The target was the phage gp6-like head-tail connector protein from Bacillota.

Target sequence: MDQELVSRIAATAKSDLQLPDEQLPTIERYVKRAISRILVFCGREDFPPPLEDVAAQIVEDMLRADQVAPSENDVASVTRGDTSISYRDKANSLKETVAFVKNYESQLIPFKRMKLPKDCPP

Starting minibinder sequence: SSIKEIAYKILRKFAGKSPQEVRDELRKKVKNGNSEEAKKIAKILYNYYKDDERFKKIAEKYKDELEKYKNNPIGKAILIILMVYEVLIQ

All structures and outcomes described here were computed predictions rather than measurements, and real binding may differ from them.

The first step changed the binder's R to K at position 12, in helix 1, an edit I would call neutral for predicted binding. The starting design could not be placed reliably on the target, whereas K12 was modelled against the target's L116 and C120, hydrogen bonding to the backbone of P121 and P122. Both side chains are long and positively charged, which may explain the similar outcome. The starting design remained the best design so far.

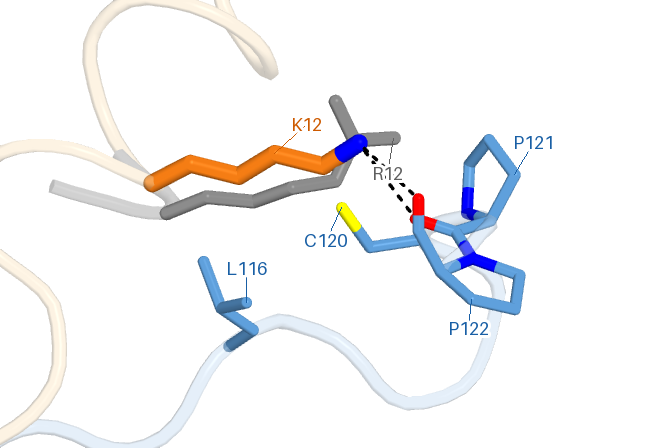
R to K at position 12, with the old side chain in gray, the new one in orange and target residues L116, C120, P121 and P122 in blue. Here and below, any dashes link polar atoms that lie close in one sampled model; the text goes by what most predictions agree on, which may be fewer bonds.

At the same site, R to N at position 12 weakened predicted binding. Neither design had a dependable placement, so the suggestion that the length or charge of R mattered rested on chemistry alone.

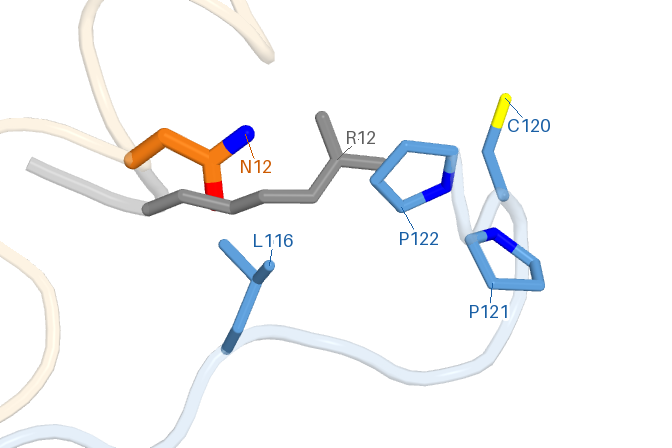
R to N at position 12, with target residues L116, C120, P121 and P122.

In a word, the predicted effect of Q to S at position 20, in helix 2, was neutral. Exchanging one polar side chain for a smaller one left the binding mode unresolved, and the edit was not kept.

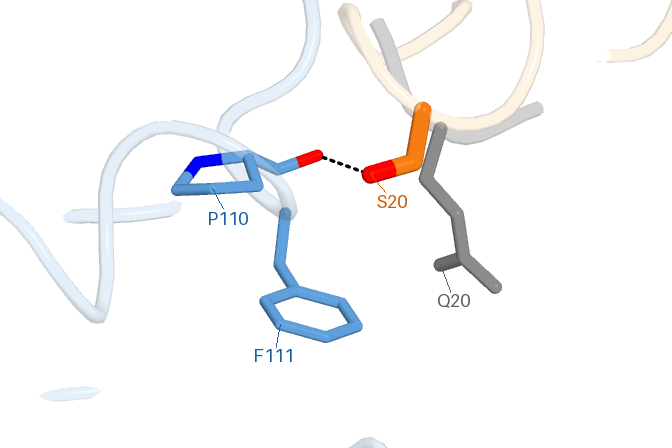
Q to S at position 20, beside target residues P110 and F111.

In the variant combining L to H at position 11 with Q to N at position 20, binding was expected to be weaker than in the best design so far. Helix 1 lost a hydrophobic side chain and helix 2 received a shorter amide, but no reliable complex emerged and neither edit could be singled out.

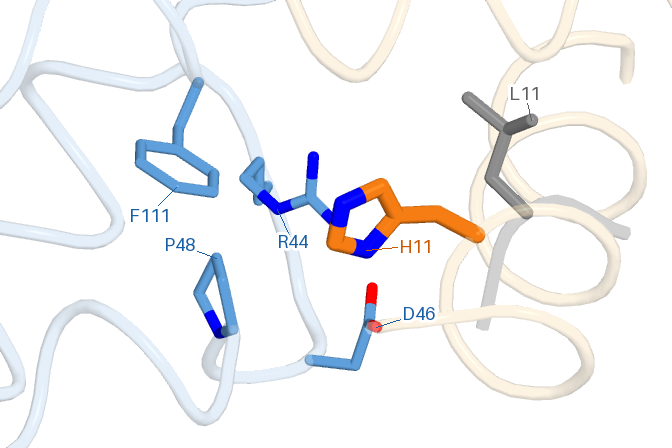
L to H at position 11, with the old binder laid onto the new pose near target residues R44, D46, P48 and F111.

I would count R to I at position 12 as a loss for predicted binding. There were no trustworthy contacts to explain it. However, hydrophobic I and polar N had both fallen short where K had not, suggesting a preference for a long, positive side chain.

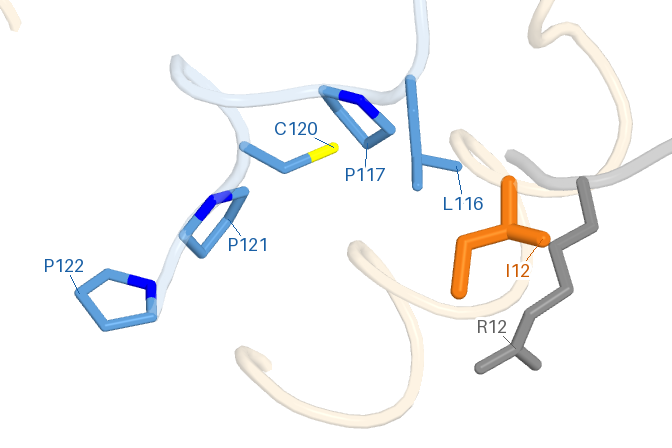
R to I at position 12, with target residues L116, P117, C120, P121 and P122.

In the loop after the binder's first helix, S to K at position 18 weakened modelled binding. A small hydroxyl side chain became long and charged, but the binder's placement stayed uncertain and the cause could not be traced.

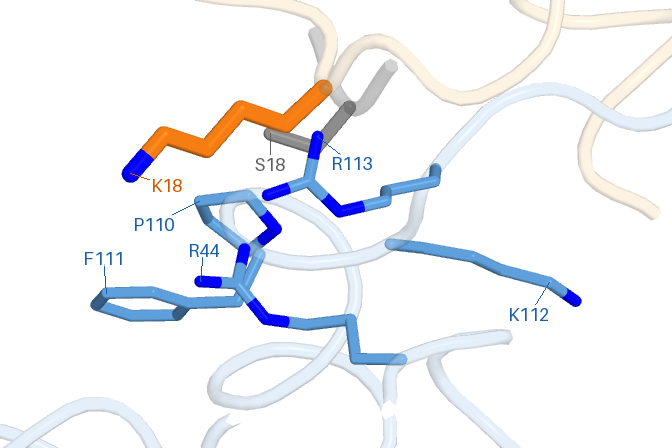
S to K at position 18, with target residues R44, P110, F111, K112 and R113.

The prediction for L to K at position 11 was, in a word, worse. Again no dependable interface was available. Both variants that replaced L11 with a polar residue had now fared poorly, hinting that its hydrophobic character was useful.

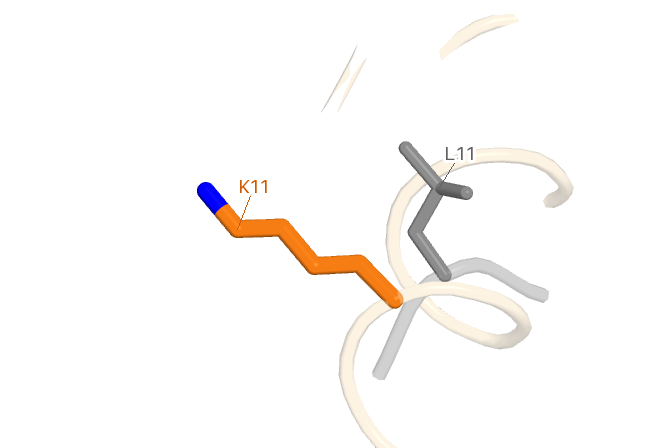
L to K at position 11, with the old binder laid onto the new pose and no target residue near enough to draw.

With L to Q at position 88, in helix 5, computed binding was about as strong as in the best design so far. The polar replacement did not settle where the binder sat, and the starting sequence was carried forward unchanged.

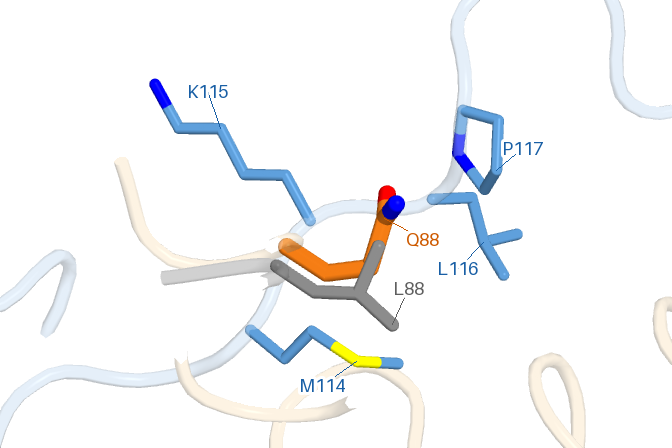
L to Q at position 88, with target residues M114, K115, L116 and P117.

I would call Q to V at position 20 a gain for predicted binding. The binder now took up a well-defined position, with V20 resting against the target's P110 and F111 and forming a backbone-to-backbone hydrogen bond with P110. A compact hydrophobic side chain plausibly suited these nonpolar rings better than Q, S or N had. This variant became the best design so far.

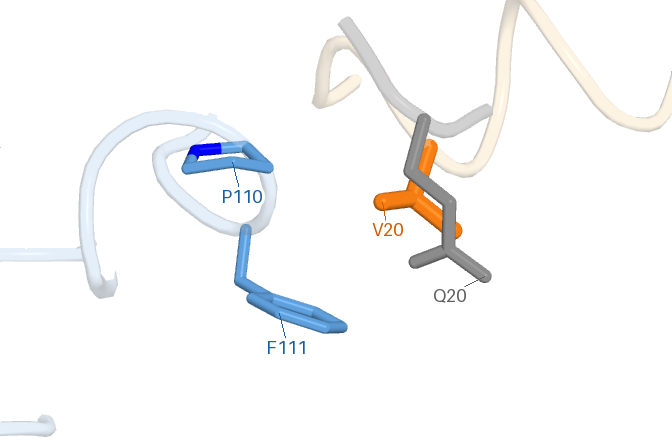
Q to V at position 20, beside target residues P110 and F111.

Made together, R to Q at position 12 and E to H at position 21 greatly weakened predicted binding. Beforehand, the binder's R12 had lain against the target's L116 and C120 and hydrogen bonded to the P121 backbone, while E21, in helix 2, had formed salt bridges with the target's R44 and R113. Afterwards the binder could no longer be placed with confidence. Either loss of charge could have contributed, and both edits were discarded.

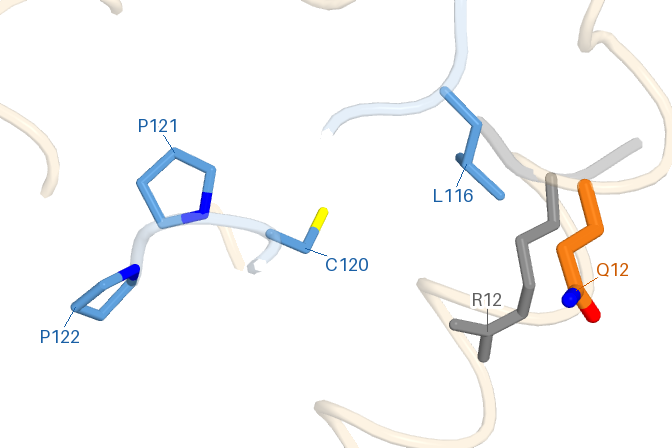
R to Q at position 12, with target residues L116, C120, P121 and P122.

Put in a word, the modelled outcome of G to P at position 16 was worse. The binder's G16, a loop residue, had shared a backbone hydrogen bond with the target's M114, whereas P16 only grazed R113 and M114. Proline lacks a backbone amide hydrogen and restricts the shape of a loop, and either property might have cost that bond.

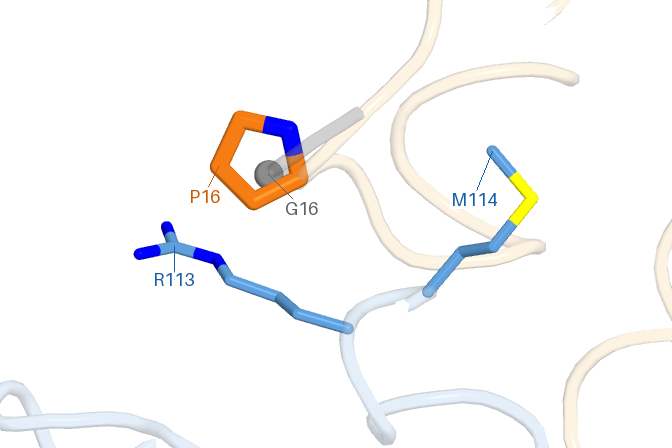
G to P at position 16, beside target residues R113 and M114.

In the variant with P to M at position 19, in helix 2, expected binding roughly matched that of the best design so far. M19 preserved the packing against the target's P110 and added a backbone hydrogen bond to it. The extra contact brought no evident benefit, and P19 was retained.

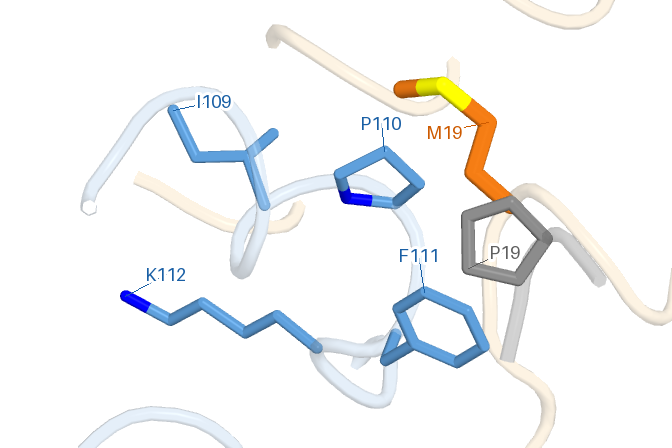
P to M at position 19, with target residues I109, P110, F111 and K112.

I would judge the pairing of K to F at position 17 with Y to L at position 85 a gain for predicted binding. The contacts did not explain why. In the loop, F17 kept the backbone hydrogen bond that K17 had made with the target's M114, and in helix 5, L85 leaned on M114 as Y85 had. Packing was even lost between binder L11 and target P117, and between binder I89 and target I109. Neither edit could be credited alone, and both entered the best design so far.

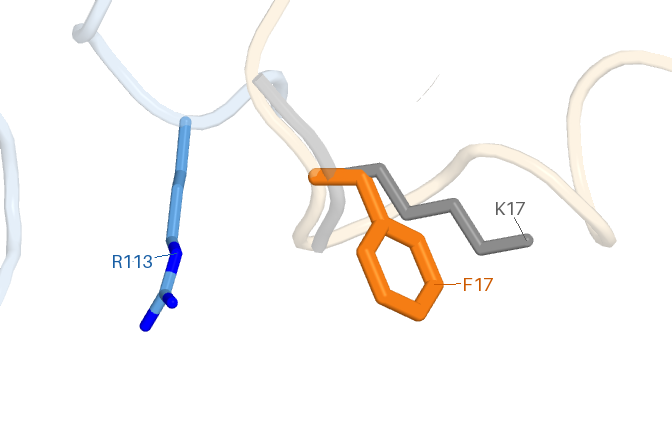
K to F at position 17, beside target residue R113.

A charge reversal in the binder, E to R at position 21, weakened computed binding. The salt bridges to the target's R44 and R113 disappeared, and R21 found no stable partner, probably because it faced like charges. The binder's S18 also stopped packing against target K112 and R113. A new backbone hydrogen bond from binder G16 to target R113 apparently did not compensate.

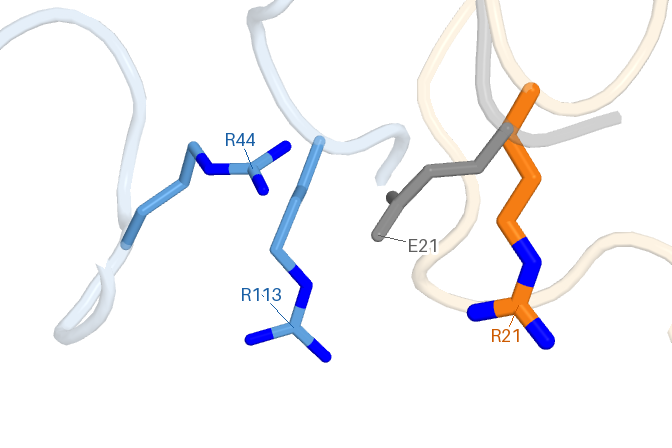
E to R at position 21, beside target residues R44 and R113.

Summed up briefly, the prediction for G to A at position 16 together with E to D at position 21 was far worse. The complex in which G16 had bonded to the target's M114 backbone, and E21 had paired with its R44 and R113, gave way to an uncertain placement. D retained the negative charge but may have lacked the reach, while the methyl group of A may have disfavored the loop's conformation. The step could not separate these possibilities.

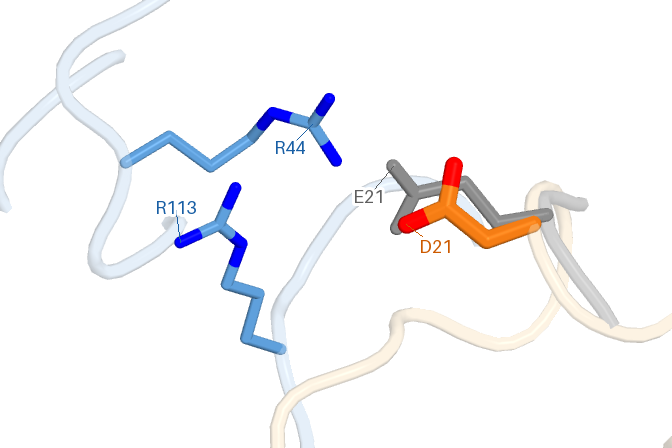
E to D at position 21, beside target residues R44 and R113.

With I to A at position 89, in helix 5, binding was predicted to be stronger than in the best design so far. I89 had touched the target's K112 and M114, while A89 gave up M114, stayed against K112 and gained a backbone hydrogen bond to it. Elsewhere, binder S18 lost its packing against target R113 but hydrogen bonded to R44, binder K61 bonded to the target's S106 backbone, and binder E86 met target P110. The smaller side chain may have let the helix settle closer to the target. The edit was carried forward.

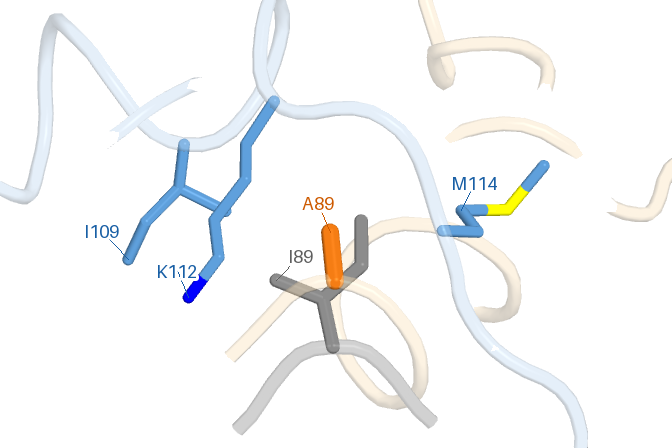
I to A at position 89, with target residues I109, K112 and M114.

I would call E to D at position 86, also in helix 5, a loss for predicted binding. E86 had rested against the target's I109 and P110, but D86 merely brushed I109. Binder L88 and A89 lost their packing against target P117 and K112, respectively, and binder S18 traded its hydrogen bond to R44 for contact with R113. Since the charge was unchanged, the extra methylene group of E probably mattered, whether for packing or for helix stability.

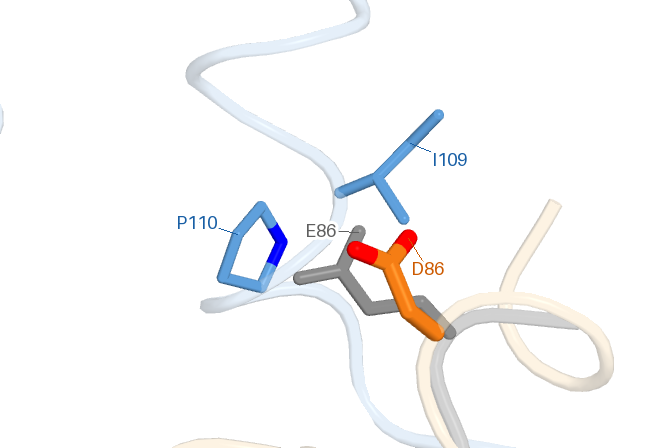
E to D at position 86, beside target residues I109 and P110.

The best design overall carried K to F at position 17, Q to V at position 20, Y to L at position 85 and I to A at position 89. It had a confidently modelled interface and was predicted to bind far better than the starting design.

Final sequence: SSIKEIAYKILRKFAGFSPVEVRDELRKKVKNGNSEEAKKIAKILYNYYKDDERFKKIAEKYKDELEKYKNNPIGKAILIILMVLEVLAQ

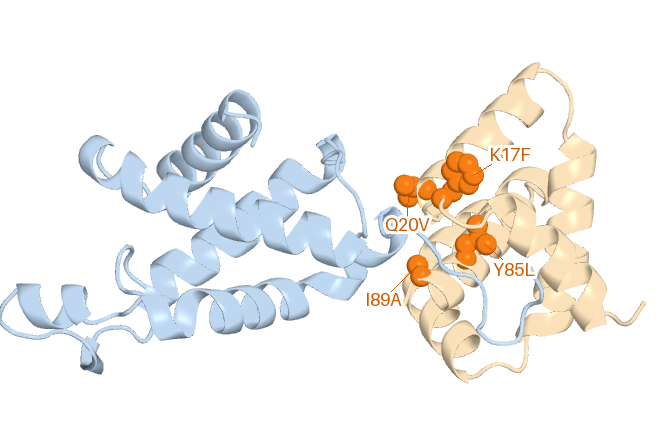
The whole final complex, with the target in pale blue, the binder in pale orange and the side chains that differ from the start as orange spheres.

Taken together, the predictions favored a binder that followed the target's C-terminal stretch from S106 onward while also engaging R44. The clearest preferences in helix 2 were a compact hydrophobic residue at position 20, against target P110 and F111, and a negative E at position 21, facing target R44 and R113. Position 19 accepted either P or M. In helix 1, a long, positive side chain was preferred at position 12, beside target L116, C120 and P121, as was hydrophobic L11, which again touched target P117 in the final complex. The binder's K4 and Y8 engaged target D119, although neither was varied.

In the intervening loop, the favored design held the target's M114 through the backbone of G16 and F17 and kept a small, polar S at position 18. Helix 5 fared best with the reach of E at position 86 and a small residue at position 89. The binder's L85 and L88 lay against target M114, though L85 was tested only alongside F17. The predictions argued against proline at position 16, a positive charge at position 11, 18 or 21, an uncharged residue at position 12, and a shorter acid at position 86.